Target, a MoaD/ThiS family protein: MSNVSVKVLLFATFRKKYGSKELTIECDGTLKGLIESASRILGGEFYSDVYNSERGMVRDDLIFTVNGRNIKDLKGDIELKDGDVVAIFPPLAGGINSSKLIEV

Starting binder, a nanobody (VHH) of 119 residues: QVQLVESGGGLVQAGGSLRLSCAASGSSGIILETGWYRQAPGKQRELVATIDMPGDTEYADSVKGRFTISRDNAKNTVYLQMNSLKPEDTAVYYCRHLALDRRYVTDYWGQGTQVTVSS

Here is the predicted structure of the unmutated complex.
Amino acid sequence: MSNVSVKVLLFATFRKKYGSKELTIECDGTLKGLIESASRILGGEFYSDVYNSERGMVRDDLIFTVNGRNIKDLKGDIELKDGDVVAIFPPLAGGINSSKLIEV
Amino acid sequence: QVQLVESGGGLVQAGGSLRLSCAASGSSGIILETGWYRQAPGKQRELVATIDMPGDTEYADSVKGRFTISRDNAKNTVYLQMNSLKPEDTAVYYCRHLALDRRYVTDYWGQGTQVTVSS
């Protein structure tokens, strides 16, 4: 078996919807594989919440980080390793626009 | 290696306001979330408000509309503006940072600041 074990942390509305616990997910080391494996635990809505199947990529309206680095800042194919930490933040849906609150 | 220092607590009459500050020093990689928690005598510590790395905020139902969490990244400081205070808001308030340094997830807690709301 060449599976890897990855920690997944969920925040904001994802925490409310799916819970606050750190998840340990075994997957094939791909982002798609991680999301598929997590969906089997969290329920099928998780897949569509995080992954855009039409474009074959993580949704671009959320923040998806690997070991603190946003995947948008990483080049090439992303390979997950044992002990990697993935933190996922949902899009700002119905929330307060922080830039409007800062402006005077 | 993060030190958190809370300030801004004190004694205030019901209906008054306080602003708590949580100043962070040191280096810990990335702060995934900061939260304010409170603990009244004889009660379990409870979540009051959080602000995560992108800036999303969440509030306990008991404080919604009265408390506002905010962040000043230039000062490495998180604030809790507490308005319309009630005696039941009396507690020790703690700041918590959830930090990620490479593959290590660590909770950092301040020592707490007392808030007392008199009727």
């Amino acid at each position: 078996m060449s599976n890897v074990s990855v920690k997944v942390l969920l925040f904001a509305t994802f925490r409310k919807k799916y819970g606050s616990k750190e998840l340990t997910i075994e997957c094939d080391g791909t982002l798609k594989g991680l999301i598929e494996s997590a969906s089997r635990i969290l329920g099928g809505e998780f897949y569509s919440d995080v992954y855009n199947s039409e474009r074959g990529m993580v949704r671009d309206d959320l923040i998806f980080t690997v070991n603190g680095r946003n995947i948008k800042d990483l080049k090439g194919d992303i390979e997950l390793k044992d002990g990697d930490v993935v933190a996922i933040f949902p899009p700002l849906a119905g929330g307060i626009n922080s830039s409007k609150l800062i402006e005077v | 290696q993060v030190q958190l220092v809370e300030s801004g607590g004190g004694l205030v009459q019901a209906g008054g306001s306080l602003r708590l500050s949580c100043a962070a020093s040191g280096s810990s990689g990335i702060i995934l979330e900061t939260g304010w928690y409170r603990q009244a005598p004889g009660k379990q510590r409870e979540l009051v408000a959080t602000i995560d790395m992108p800036g999303d905020t969440e509030y306990a139902d008991s404080v919604k509309g009265r408390f506002t969490i905010s962040r000043d990244n230039a000062k490495n400081t998180v604030y809790l503006q507490m308005n319309s205070l009630k005696p039941e808001d009396t507690a020790v308030y703690y700041c918590r940072h959830l930090a990620l340094d490479r593959r290590y997830v660590t909770d950092y807690w301040g020592q707490g600041t007392q808030v007392t709301v008199s009727s």

Residues are numbered sequentially along each chain, not by an antibody scheme. The site was a largely hydrophobic patch of the target, comprising Phe11 in a loop and Ile63, Val85 and Phe89 on strands, with Arg15, Lys16 and Asp84 offering charges around it. The binder met it with CDR1 (including Ile30 to Glu33), CDR2 (Asp52 to Glu58) and CDR3 (Leu98 to Val105).

All structures and outcomes were computed, and none was confirmed by experiment. Each mutant was made from, and compared with, the best design so far, termed the baseline. Replacements always refer to the binder.

## Pro54Phe/Val105Tyr

In the starting design, Pro54 rested on the target's Ile63 and Phe89, and Val105 on its Val85. With aromatic residues at both positions, predicted binding deteriorated sharply. No reliable pose emerged, so new contacts could not be assigned. One or both rings may have been too large for spaces that had held compact side chains.

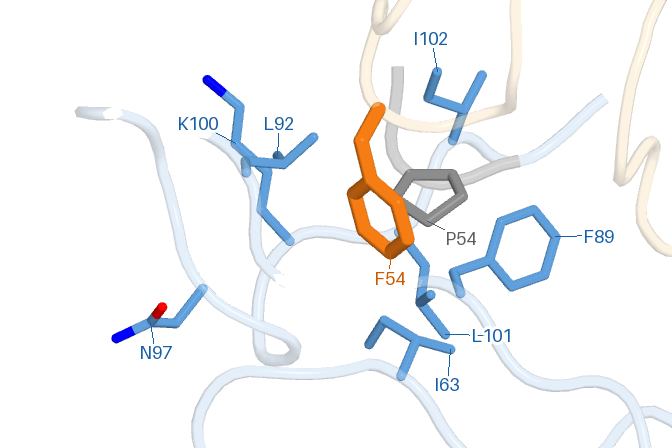
Pro54Phe near the target's Ile63, Phe89 and Leu92, with the old side chain gray, the new one orange and target residues blue. The close-ups each come from a single predicted structure, whose polar contacts are dashed; a bond that most other predictions lack is treated as absent in the text.

## Leu32Pro/Pro54Val/Asp56Asn

Leu32 lay against the target's Phe11, Pro54 against Ile63 and Phe89, and Asp56 against Ala12 and Leu92. The binder bearing these replacements was predicted to engage the target far less tightly. All three kept their partners, and Pro32 also reached Phe89, so the contacts did little to explain the loss. Proline, which restricts the backbone and lacks an amide hydrogen, may have strained CDR1.

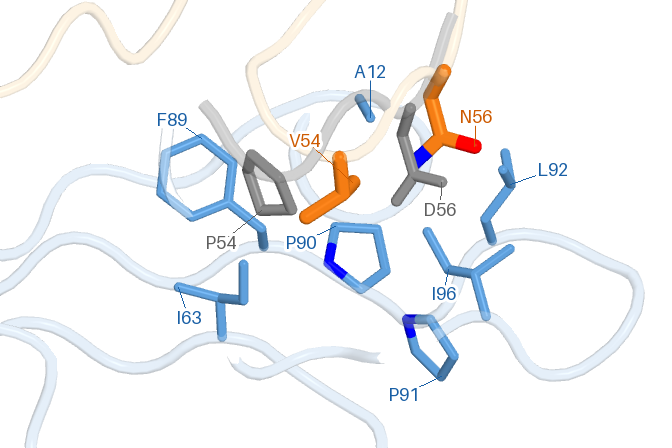
Pro54Val and Asp56Asn with the target's Ala12, Ile63, Phe89 and Leu92.

## Ile30Met/Leu32Val

These CDR1 replacements altered Ile30, which touched the target's Gly68, and Leu32, which touched Phe11. According to the prediction, they made the binder much worse at holding the target. The pose shifted, with Met30 adding the target's Thr65 and Val32 adding Phe89. Wider contact did not mean a better fit, and the shorter, β-branched valine may have filled the space beside Phe11 less well than leucine.

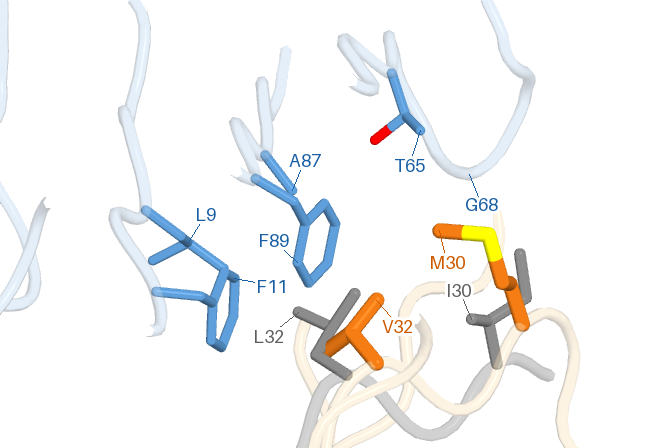
Leu32Val and Ile30Met with the target's Phe11, Thr65, Gly68 and Phe89.

## Ile30Leu/Asp56Tyr/Val105Ala

Ile30 contacted the target's Gly68, Asp56 its Ala12 and Leu92, and Val105 its Val85. Introducing the three replacements decreased predicted affinity. Leu30 stayed on Gly68, while Tyr56 kept both partners and hydrogen-bonded to the backbone of Leu92. Ala105, however, left Val85 and only grazed the target's Leu9, making lost hydrophobic packing in CDR3 a plausible cause.

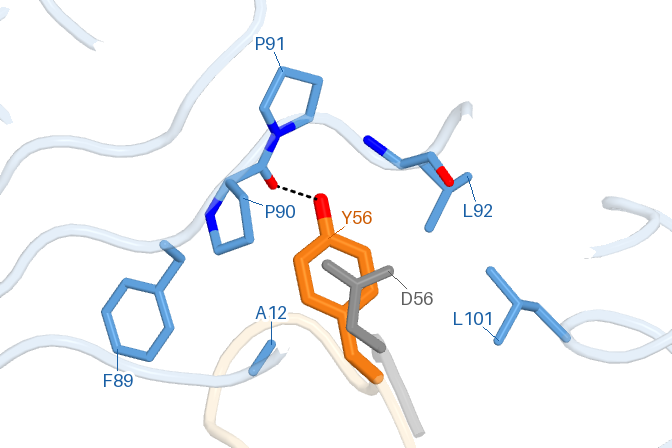
Asp56Tyr with the target's Ala12, Pro91 and Leu92.

## Ile30Val/Glu33Asp/Arg103Val

Ile30 sat on the target's Gly68, Glu33 lay on Phe11 and paired with Arg15, and Arg103 lay along Gly83 and Asp84, pairing with the latter. In this mutant the modelled interaction was severely undermined, and the binder could not be placed with confidence. Two salt bridges were probably at stake, since aspartate has less reach than glutamate and valine carries no charge.

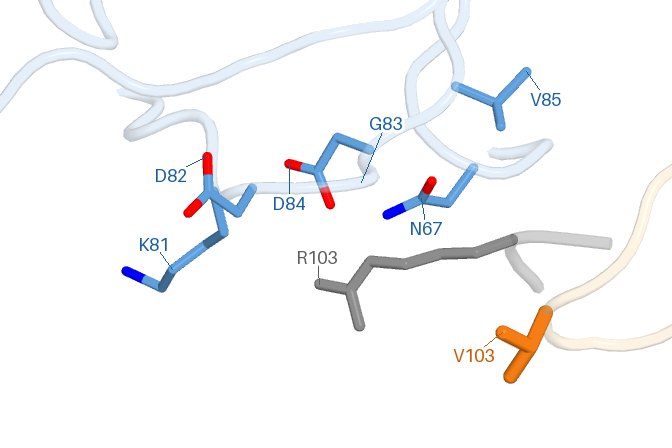
Arg103Val, laid onto the baseline pose, near the target's Gly83, Asp84 and Val85.

## Gly29His/Met53Leu/Tyr104Ser

Of the residues replaced, only Met53 had a steady partner, the target's Phe89. Predicted binding improved, and this mutant became the baseline. The pose shifted, but Leu53 remained on Phe89, and neither His29 nor Ser104 made a persistent contact. Leucine may have offered the ring a less flexible partner, although the other replacements could equally have acted through loop shape.

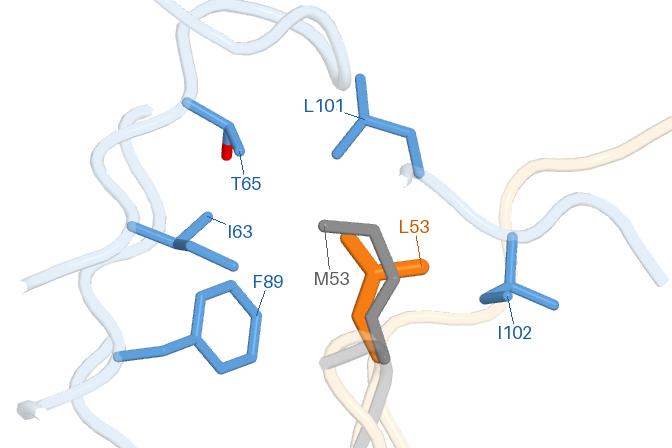
Met53Leu with the target's Ile63, Phe89 and Leu101.

## Glu58Asp/Leu100Val

Glu58 both leaned on and paired with the target's Lys16, while Leu100 touched its Asn67 and Val85. The binder bearing the two shorter side chains was predicted to engage the target more tightly, and both were carried forward. Asp58 preserved the salt bridge, Val100 kept Asn67 but not Val85, and the binder's Leu32 now reached the target's Ala87. Trimming the periphery perhaps let the central residues settle closer.

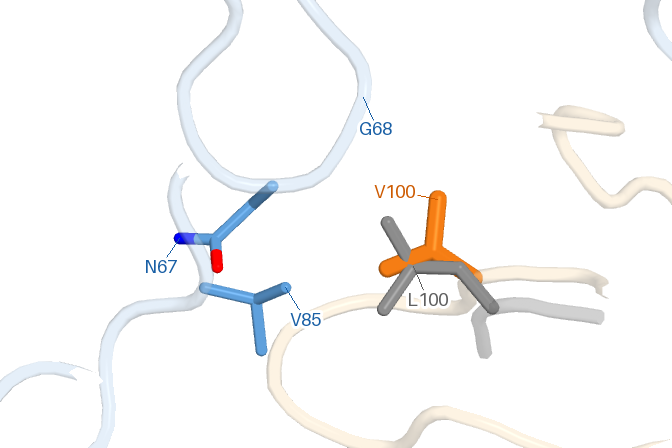
Leu100Val with the target's Asn67, Gly68 and Val85.

## Ser28Pro/Leu53Val

Ser28 brushed Glu103 and Val104 at the target's C-terminus, and Leu53 rested on Phe89. According to the prediction, the pair of replacements made the binder worse at holding the target. Pro28 only skimmed Val104, whereas Val53 touched both Phe89 and Leu101, and the binder's Val2 met Val104. These contacts left the decline unexplained, although a stiffer CDR1 or a shallower fit on Phe89 could have contributed.

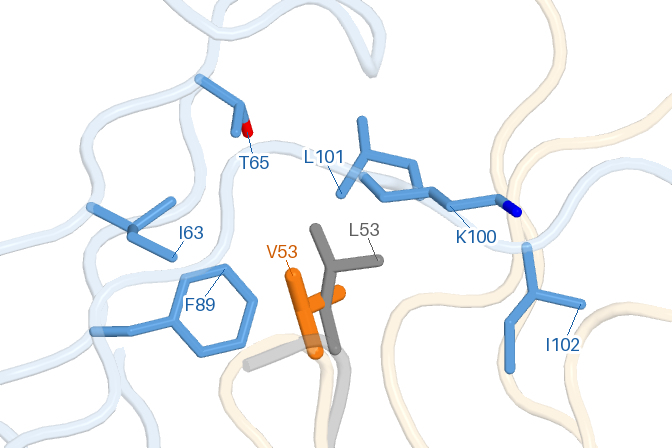
Leu53Val with the target's Phe89, Leu101 and Ile102.

## Asp52Phe/Pro54Tyr

Asp52 and Pro54 both bordered the target's Phe89, and Pro54 also touched Ile63. Introducing aromatic rings here greatly decreased predicted affinity and left no dependable pose. As with the earlier mutant containing Pro54Phe, the result suggested that CDR2 lay too close to this surface to admit such bulk.

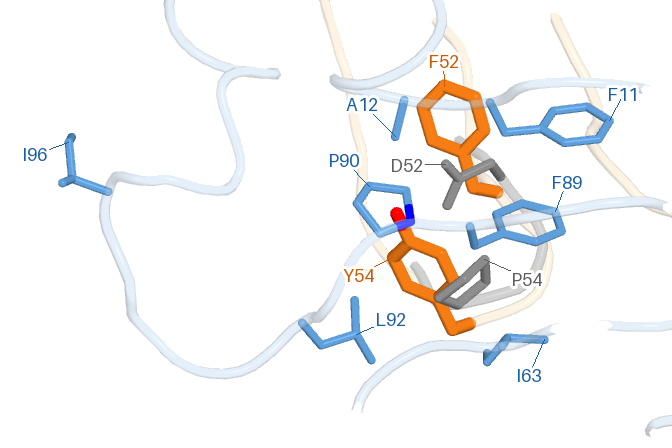
Pro54Tyr and Asp52Phe with the target's Phe11, Ile63 and Phe89.

## Asp52Met/Val100Leu

Asp52 adjoined the target's Phe89, and Val100, here returned to leucine, adjoined Asn67. The modelled interaction was strongly undermined. Met52 spread onto the target's Phe11 and Ala12, and Leu100 regained Val85, but the binder's Leu32 lost Ala87. That contact had thus come and gone with valine at position 100, hinting that the larger leucine held the binder off the surface. Met52 may also have crowded the site.

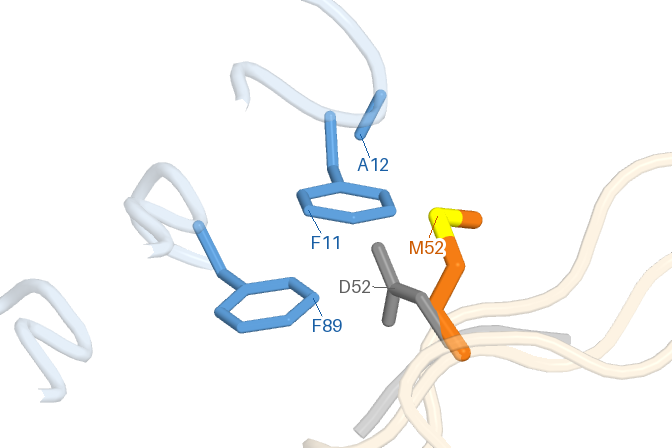
Asp52Met with the target's Phe11, Ala12 and Phe89.

## Glu33Tyr/Leu53Val/Leu98Phe

Glu33 and Leu98 flanked the target's Phe11, with Glu33 also pairing with Arg15, and Leu53 lay on Phe89. Predicted binding deteriorated greatly, and no pose could be trusted. Tyrosine could not supply the negative charge for Arg15, and two new rings probably congested the space around Phe11.

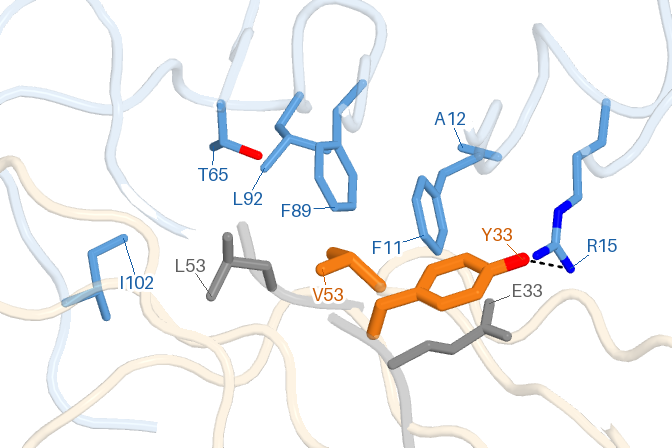
Glu33Tyr and Leu53Val with the target's Phe11, Arg15 and Phe89.

## Ile30Thr/Pro54Thr/Asp56Tyr

Ile30 touched the target's Gly68, Pro54 its Ile63 and Phe89, and Asp56 its Ala12 and Leu92. The binder bearing these replacements was predicted to engage the target more tightly and became the baseline. Each kept its partners and gained others: Thr30 hydrogen-bonded to the Gly68 backbone and met Leu101, Thr54 reached Leu92, and Tyr56 reached Thr13.

Threonine probably suited position 30 because its hydroxyl could satisfy exposed backbone, as the nonpolar residues tried there could not. Tyr56 had earlier appeared in a mutant predicted to be weaker, so its effect either depended on context or had been outweighed there.

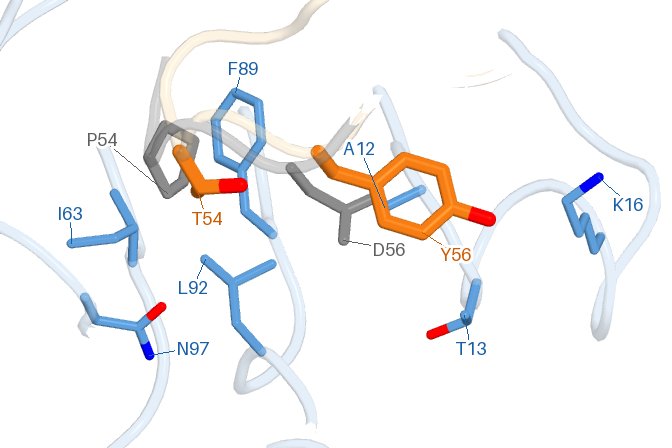
Pro54Thr and Asp56Tyr with the target's Ala12, Thr13, Ile63, Phe89 and Leu92.

## Tyr56Asp/Leu98Ile/Arg102Tyr

Tyr56 covered the target's Ala12, Thr13 and Leu92, Leu98 pressed on Phe11, and Arg102 just brushed Asn67 and Val85. According to the prediction, this mutant was far worse at holding the target. Asp56 lost Thr13, Ile98 scarcely reached Phe11, and Tyr102 remained marginal. The binder's Arg103 also lost a hydrogen bond to the target's Asp82 backbone. Because Asp56 had served in earlier baselines, looser packing on Phe11 was a likely contributor.

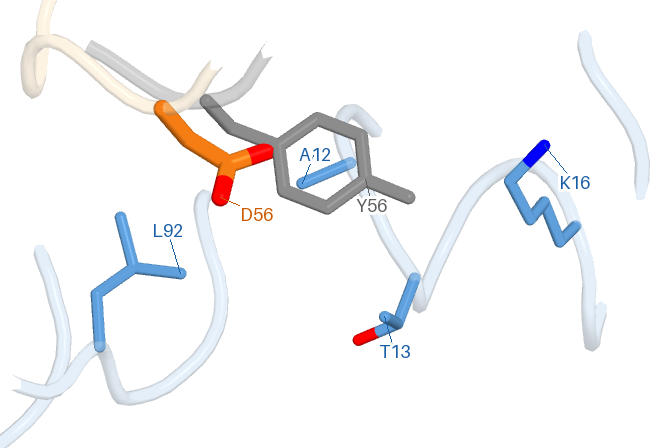
Tyr56Asp with the target's Ala12, Thr13 and Leu92.

## Gly26Asn/Leu32Arg/Tyr56Lys

Gly26 grazed the target's Val104, Leu32 nestled among Phe11, Ala87 and Phe89, and Tyr56 lay over Ala12, Thr13 and Leu92. Introducing these replacements sharply decreased predicted affinity, and no convincing pose remained. Arg32 would probably have buried a charge in the hydrophobic center, while Lys56 would have brought a positive charge near the target's Lys16.

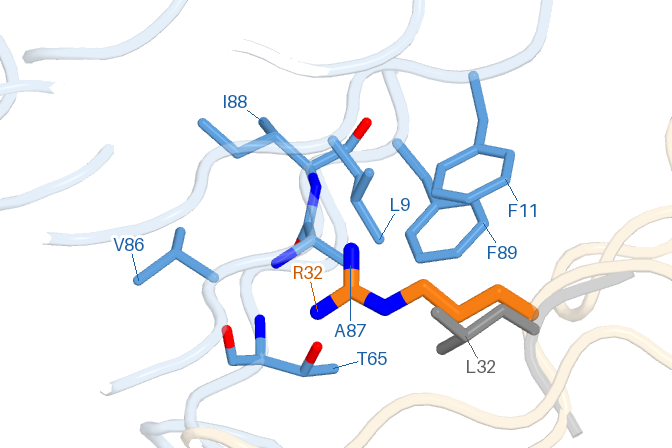
Leu32Arg, laid onto the baseline pose, among the target's Phe11, Ala87 and Phe89.

## Tyr56Val/Asp58Gly/Arg103Tyr

Tyr56 spanned the target's Ala12, Thr13 and Leu92, and Asp58 paired with Lys16. Arg103 lay along Gly83, bonding to Asp84 and the Asp82 backbone. With all three replaced, the modelled interaction was badly undermined. Val56 retained only Ala12, Gly58 had no steady partner, and Tyr103 made only glancing contacts. The loss of salt bridges at both edges of the site, together with reduced packing, offered a likely explanation.

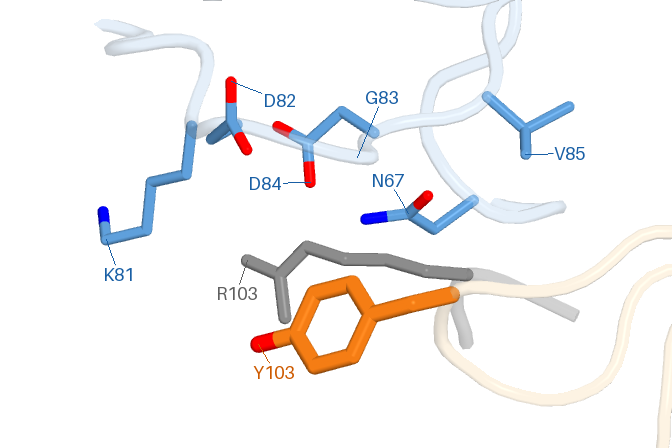
Arg103Tyr with the target's Asp82, Gly83, Asp84 and Val85.

## Tyr56Arg/Arg103Asn

Tyr56 again started on the target's Ala12, Thr13 and Leu92, and Arg103 on the loop from Asp82 to Asp84. Predicted binding deteriorated steeply. Arg56 lost Thr13 but hydrogen-bonded to the target's Pro91 backbone, and Asn103 held only a hydrogen bond to Asp84. A short neutral amide apparently could not match arginine's reach and charge, though Arg56 may have shared responsibility.

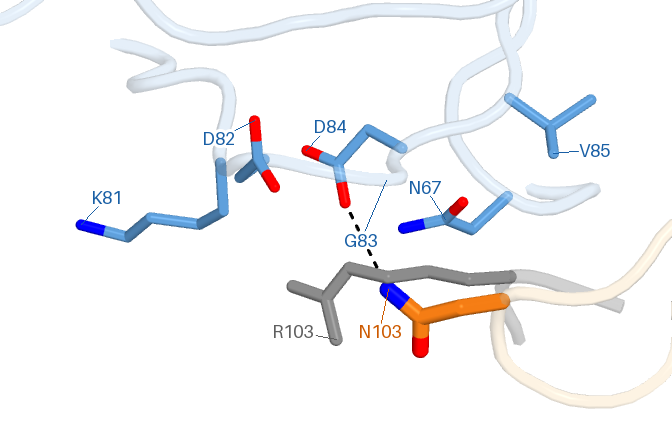
Arg103Asn with the target's Asp82, Gly83 and Asp84.

## Gly26Val/Glu33Phe/Tyr56Met

Gly26 skimmed the target's Val104, Glu33 engaged Phe11 and Arg15, and Tyr56 covered Ala12, Thr13 and Leu92. The binder bearing these replacements was predicted to engage the target much less tightly. The pose shifted: Val26 had no steady contact, Phe33 hardly met Phe11, and Met56 kept only Leu92. The binder's Ile31 also lost a backbone hydrogen bond to the target's Ile102, and Leu53 parted from Leu101. Removing the salt bridge to Arg15 may have helped unseat the binder.

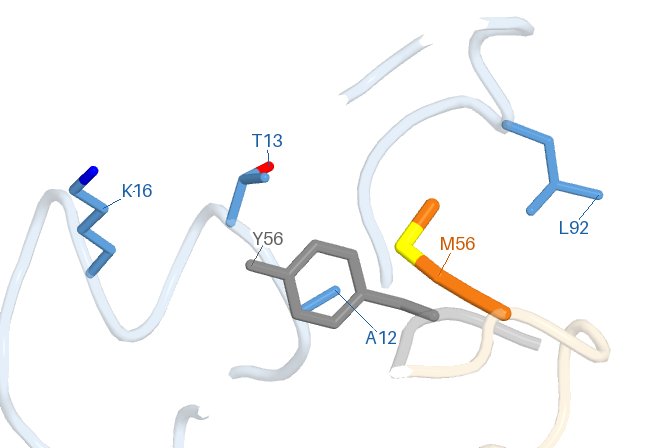
Tyr56Met with the target's Ala12, Thr13 and Leu92.

## What the predictions favored

The best design overall carried Gly29His/Ile30Thr/Met53Leu/Pro54Thr/Asp56Tyr/Glu58Asp/Leu100Val/Tyr104Ser. It had a confidently modelled interface and was predicted to bind far better than the starting design.

Its sequence was: QVQLVESGGGLVQAGGSLRLSCAASGSSHTILETGWYRQAPGKQRELVATIDLTGYTDYADSVKGRFTISRDNAKNTVYLQMNSLKPEDTAVYYCRHLAVDRRSVTDYWGQGTQVTVSS

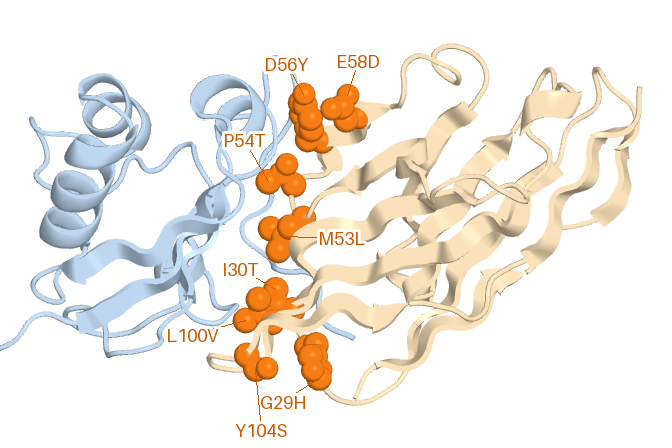
The final complex, with the target pale blue, the binder pale orange and side chains differing from the start as orange spheres.

No replacement was tested alone, so preferences at individual positions remained inferences. At the center, the predictions favored leucine at binder positions 32, 53 and 98 against the target's Phe11 and Phe89, with compact Asp52 and Thr54 alongside. Tyrosine at 56 covered the target's Ala12, Thr13 and Leu92, while valines at 100 and 105 met its Asn67 and Val85, respectively.

Around this core, they favored complementary charges, with the binder's Glu33 facing the target's Arg15, Asp58 facing Lys16, and Arg103 facing Asp84. CDR1 added hydrogen bonds, from Thr30 to the target's Gly68 backbone and from the backbones of His29 and Ile31 to those of the target's Val104 and Ile102.

The changes to avoid, on these predictions, were bulk at binder positions 52 and 54, proline, valine or a charge at 32, positive charge at 56, any departure from Glu33 or Leu98, and loss of the charge at 58 or 103. Close fit and intact salt bridges appeared to matter more than touching additional target residues.